How does a small protein grip a surface made largely of nonpolar helical side chains, interrupted by charged arginine? It has to cover the greasy patches while leaving polar groups with partners or access to water. That is the problem posed to a 71-residue minibinder by this site on RipA, an HTH-type transcriptional regulator from Actinomycetes. All complexes here are modelled, and all binding outcomes are predicted rather than measured.

The target sequence is: MPTDPRARAIAEQLIAHPADQRELTAWADHVHAGVRTLSRLFRAETGLSFATWRTQVRIRAAIPMLAGGTPVNAAARAVGYRKPSAFIAAFRRVTGHTPGTYLTTPR

The starting binder is: SDSDDSAERARNGKIVLKIMKKNYPDSDIYKKFEKSGSYDEIVRAFASGTFSAKDMRILLKIFVKMQREAR

Predicted complex (target, then binder):
């Protein structure tokens, strides 16, 4: 979690609404900050770029949905992916597994 | 509907806490959520990524177990 009040407000909004499509430029306008300032704050305070941090939030938000029975396409849309293929790629990048492999593995 | 989703979230919350208590009673995660944790709080904390890598793996295992027990 970022500690700067502006970066933290963005982070809290994305955790609550992972499907929010605003890029860092729109967020900068929203919190009245420079884009390079927010980019630096996210890297310094989270160790990740804004885009990478958002991807991780989205995938982590999707995992409980998938575990609760939400279909892959519906979970993808709920966390901000228009294309299921982009969601599956991001999910694999973050977790090391596809959504199907991750939650349908035989016991 | 929102009421159907709310009931499912409450059920999932009970399942998750039961799994934590049975399988991970000494974990920092169980200690954090045992008294007052809701499913939504657990989900948001998981999404925030504020736990250690060990605790994040424990949460992943808990969600997988929840899926199997919710059947």
């Amino acid at each position: 979690m970022p500690t700067d009040p502006r970066a933290r407000a963005i982070a809290e909004q994305l955790i609550a609404h992972p499907a929010d499509q605003r890029e860092l430029t729109a967020w900068a306008d929203h919190v009245h900050a420079g884009v390079r300032t927010l980019s630096r704050l996210f890297r310094a305070e989270t160790g990740l770029s804004f885009a990478t941090w958002r991807t991780q939030v989205r995938i982590r938000a999707a995992i409980p949905m998938l575990a609760g029975g939400t279909p892959v396409n519906a979970a993808a849309r709920a966390v901000g992916y228009r294309k299921p293929s982009a969601f599956i790629a991001a999910f694999r990048r973050v977790t090391g597994h596809t959504p199907g492999t991750y939650l349908t593995t035989p016991r | 509907s929102d009421s159907d989703d709310s009931a499912e979230r409450a059920r999932n919350g009970k399942i998750v806490l039961k799994i934590m208590k049975k399988n991970y009673p000494d974990s920092d995660i169980y200690k954090k959520f045992e008294k007052s944790g809701s499913y939504d709080e657990i989900v948001r904390a998981f999404a925030s990524g504020t736990f250690s890598a060990k605790d994040m793996r424990i949460l992943l295992k808990i969600f997988v177990k929840m899926q199997r027990e919710a059947r």

Each mutant is made from, and compared with, the reference: the best design so far, initially the starting binder.

Where does A47R land relative to the reference, given that this helix 3 alanine touches target A61 and hydrogen bonds through its backbone to target R60? Below it, in the prediction. The mutant has no reliable pose, but a long cation may fit poorly so near the target's own arginine.

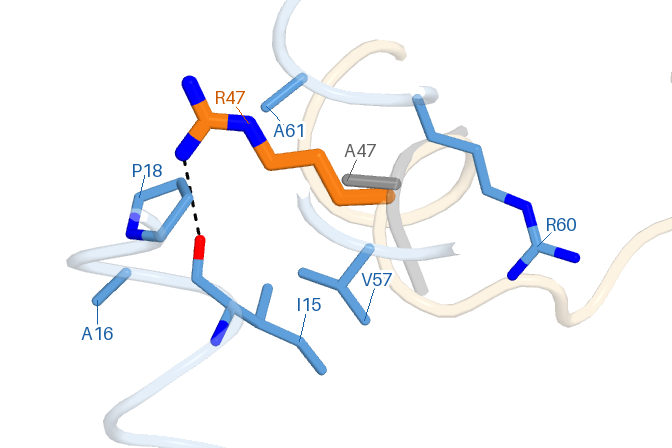
A47R near target I15, R60 and A61, with the old side chain gray, the new one orange and target residues blue. The close-ups each come from a single predicted structure, whose polar contacts are dashed; the discussion ignores those that don't recur across predictions.

What happens to binding with Q67W, which replaces a helix 4 glutamine resting on target A67? It is predicted to stay put, so the edit is not kept. Tryptophan reaches target L66, A67, P99, Y102 and L103, and other additions include a hydrogen bond from binder Y39 to the backbone of target P64. The contacts do not explain why this brings no gain.

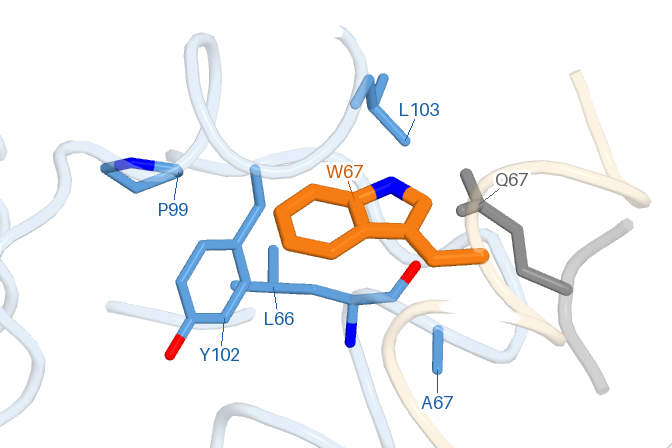
Q67W with target L66, A67, P99, Y102 and L103.

Does the binder attach better after V43I, where the helix 3 valine lies against target P64? No, it is predicted to attach far less well. Its placement becomes uncertain, suggesting that this contact has little room for even one more carbon.

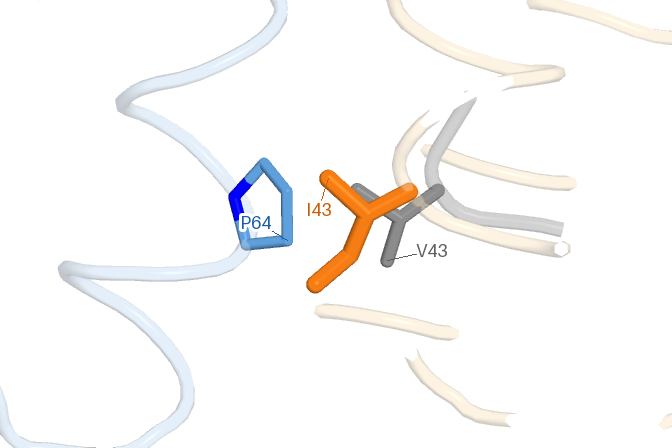
V43I beside target P64.

Is T50L, at a loop threonine touching target M1, a gain-of-affinity edit? No, predicted affinity falls sharply, and no dependable complex emerges. The loop may need threonine's compact shape or its hydroxyl, both of which leucine lacks.

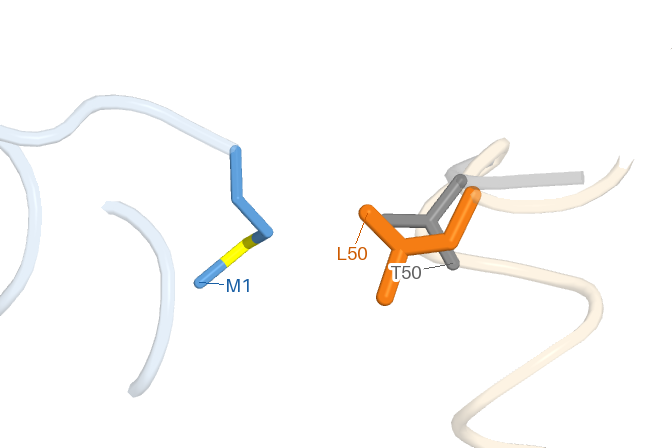
T50L, laid onto the earlier design's pose, near target M1.

Where does A47D land, putting an acid in place of the alanine that meets target R60 and A61? Far below the reference in predicted binding. A salt bridge to the arginine might seem plausible, but the model settles on no clear pose. Burying a carboxylate against target A61 could cost more than any attraction repays.

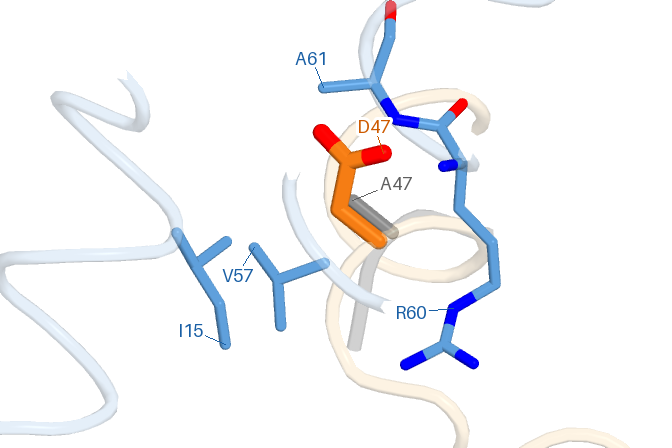
A47D, overlaid on the earlier design's pose, with target I15, V57, R60 and A61.

What happens to binding when L60V shortens the helix 4 leucine that contacts target Y102? It is predicted to go up, and this mutant becomes the reference. Valine keeps that contact and adds target I63, while binder Q67 now meets target G68. A compact nonpolar side chain probably lets the helix sit more snugly.

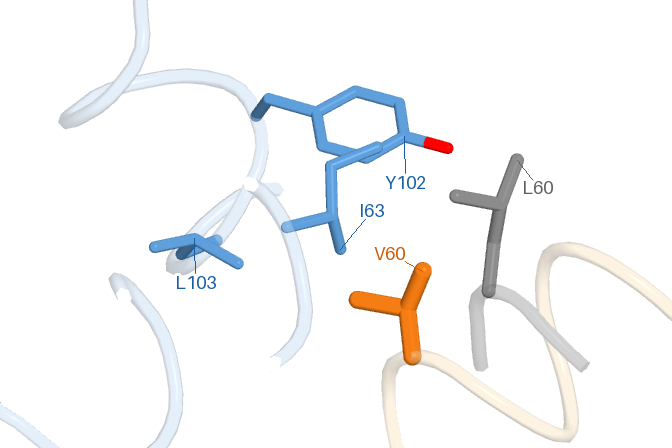
L60V with target I63, Y102 and L103.

Does the binder attach better after A47P, at the alanine whose backbone bonds to target R60 beside target A61? No, computed attachment is much poorer, with no trustworthy pose. Proline lacks an amide hydrogen and constrains the backbone, so it may distort this part of helix 3.

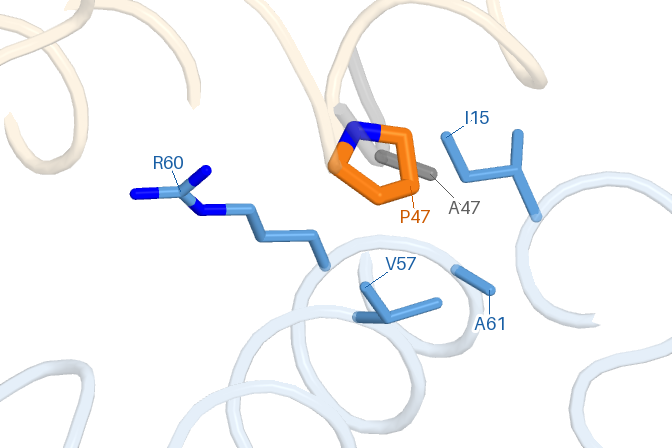
A47P with target I15, V57, R60 and A61.

Does S48E, at a helix 3 serine touching target M1, raise affinity? No, predicted affinity is about unchanged, and serine stays. Glutamate lies against target I15, and binder V64 picks up target L103. The new charge forms no salt bridge, which may be why it adds little.

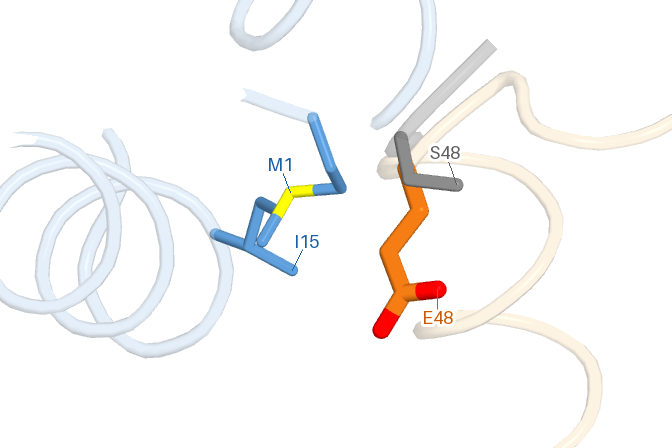
S48E near target M1 and I15.

Where does V60S land, replacing the valine that sits against target I63 and Y102? Below the reference, by prediction. Serine touches and hydrogen bonds to target Y102 but loses target I63, while binder R57 and V64 gain contacts with target Y102 and L103, respectively. Valine's nonpolar fit seems worth more than these additions.

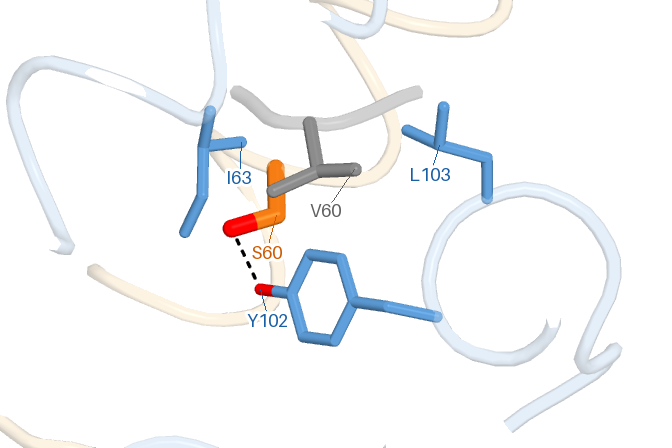
V60S with target I63, Y102 and L103.

What happens to binding with M56E, where the helix 4 methionine leans on target R60? It is expected to hold steady, so the reference stands. Glutamate forms a salt bridge with that arginine, and binder T50 gains contact with target M1. The charge pair may only just repay the lost packing and the cost of shedding water.

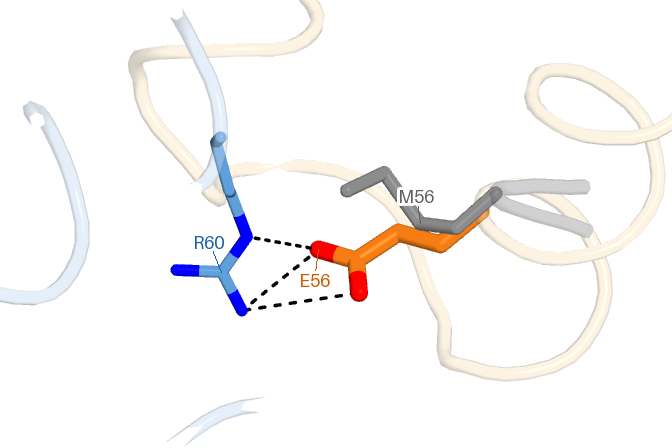
M56E beside target R60.

Does the binder attach better after V64I, enlarging a helix 4 valine that only grazes target A67 and L103? No, modelled attachment is about as before, and valine is retained. Isoleucine makes fuller contact with target L103, perhaps too peripheral a gain to matter.

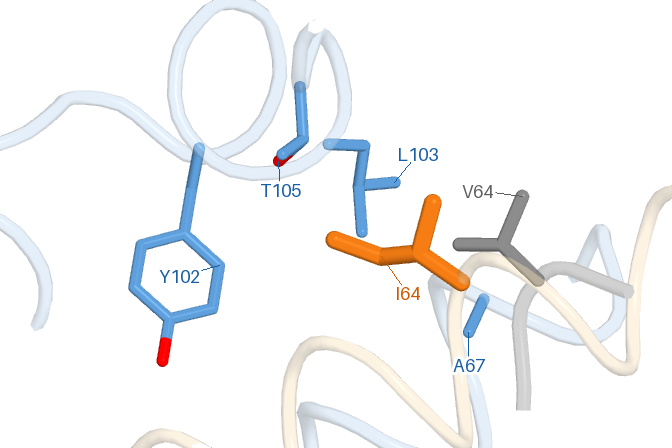
V64I with target A67, Y102, L103 and T105.

Is F46L a gain-of-affinity edit, given that this helix 3 phenylalanine spans target R60, I63 and P64? No, it greatly reduces predicted affinity. The binder can no longer be placed with confidence. Leucine is also hydrophobic, but probably cannot cover the surface that a broad, flat ring does.

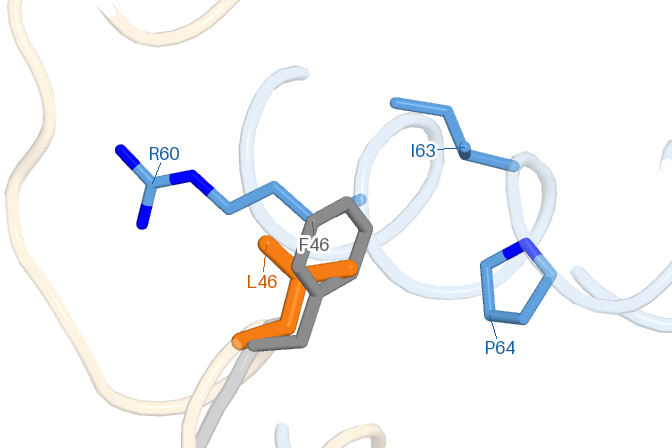
F46L with target R60, I63 and P64.

Where does Q67K land, replacing the glutamine that now touches target A67 and G68? On par with the reference in the prediction, so it is not carried forward. Lysine keeps only target G68, while binder R57 meets target Y102 and hydrogen bonds to its backbone. The gains and losses may cancel.

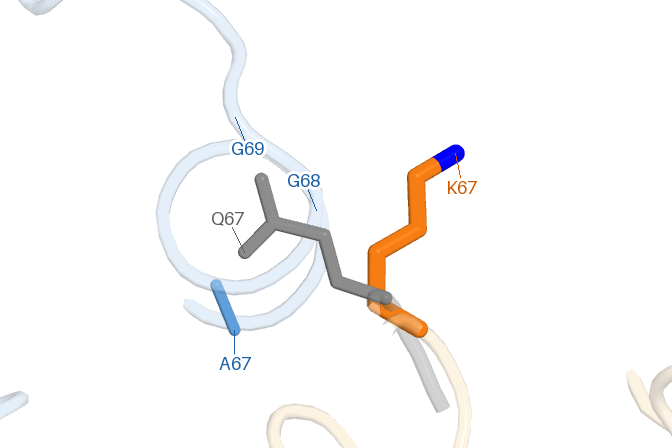
Q67K near target A67, G68 and G69.

What happens to binding when G49Y replaces a loop glycine that just brushes target R60? It is predicted to drop steeply, leaving the complex poorly defined. Glycine allows backbone angles that other residues resist, so tyrosine may strain the turn or simply crowd it.

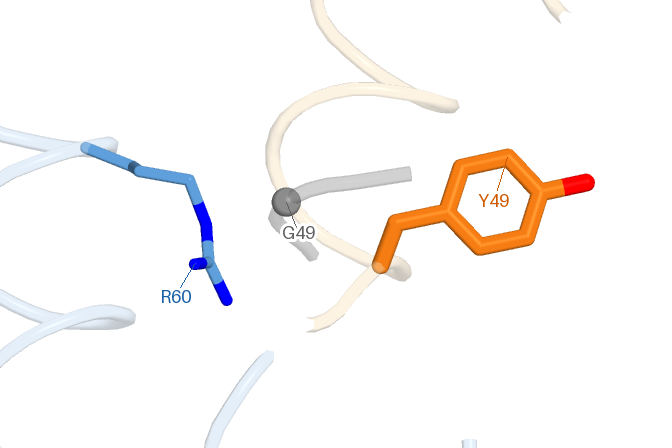
G49Y beside target R60.

Does the binder attach better after F63W, at the helix 4 phenylalanine resting on target P64? No, it is expected to attach far less well. No convincing pose is found, and the larger indole may be too bulky for the space that the phenyl ring occupies.

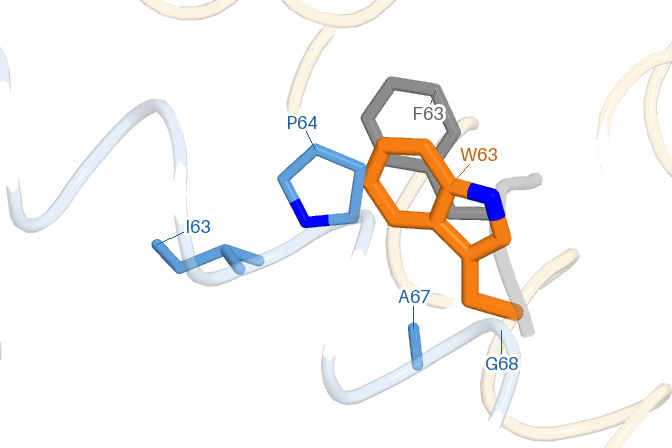
F63W with target I63, P64, A67 and G68.

Does Q67G, removing the side chain that meets target A67 and G68, raise affinity? Yes, predicted affinity improves greatly, and this mutant becomes the reference, with L60V retained. Glycine makes only glancing contact with those residues, so added packing cannot explain the gain. Glutamine, tryptophan and lysine are all sizeable, and having no side chain may ease the approach of helix 4.

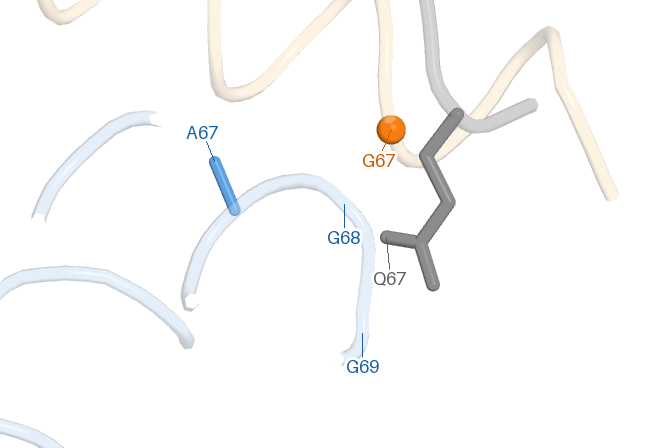
Q67G near target A67, G68 and G69.

Where does A47I land, enlarging the alanine that touches target A61 and bonds to target R60? Below the reference in computed binding. Isoleucine keeps both interactions and reaches target I15, and binder V60 gains contact with target I63. However, binder V43 loses target P64 and binder R44 loses target I15, suggesting that the extra bulk displaces its neighbours.

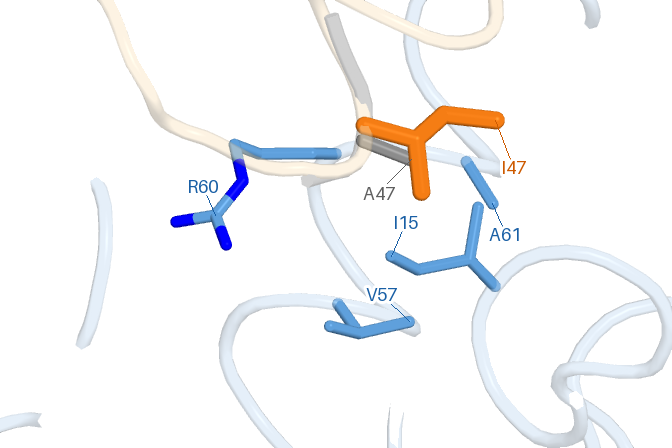
A47I with target I15, V57, R60 and A61.

What happens to binding with S48Y, where the serine now touches target M1 and I15? It is predicted to fall a long way. Tyrosine keeps both contacts, hydrogen bonds to the backbone of target M1, and bonds through its own backbone to target R60. Yet binder F46 and A47 lose their backbone bonds to that arginine, a rearrangement that probably outweighs the additions.

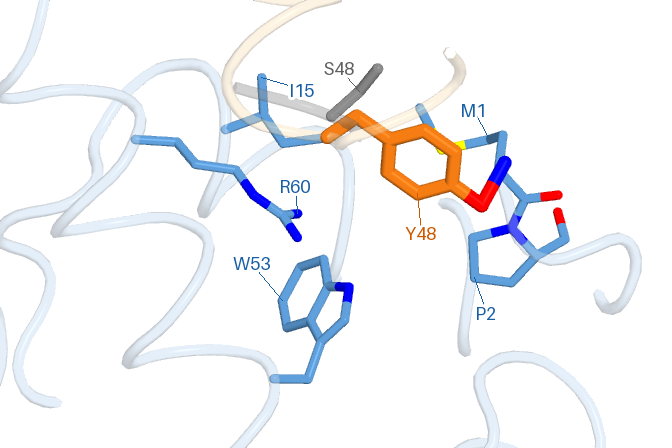
S48Y with target M1, P2, I15, W53 and R60.

Which design comes out best? It is L60V/Q67G, predicted to bind far better than the start, with a confidently modelled interface.

Its sequence is: SDSDDSAERARNGKIVLKIMKKNYPDSDIYKKFEKSGSYDEIVRAFASGTFSAKDMRILVKIFVKMGREAR

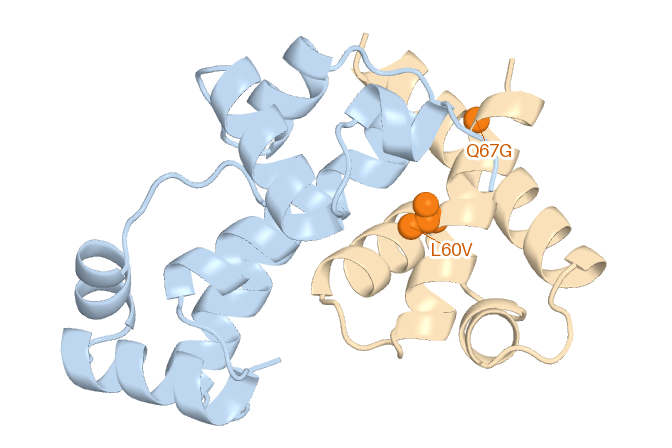
The whole final complex, with the target pale blue, the binder pale orange and the L60V/Q67G positions as orange spheres.

What does this target want from a binder? The predictions favor a close nonpolar fit around target I63 and P64, supplied by binder V43, F46 and F63, together with hydrogen bonds from the backbone of binder F46 and A47 to target R60. Shape seems to matter as much as hydrophobicity, since even conservative edits at binder positions 43, 46 and 63 fare badly. On helix 4, the predictions favor compact, nonpolar valine at position 60, facing target Y102, and glycine at position 67, beside target A67 and G68.

They disfavor bulk, charge or proline in place of binder A47, and large aromatic or greasy replacements at binder S48, G49 and T50. Glutamate at binder position 48 or 56 and isoleucine at 64 are tolerated without clear benefit. Extra contacts alone are a poor guide here: the modelled gains come from smaller side chains at binder positions 60 and 67, with helix 3 and its adjoining loop left unchanged.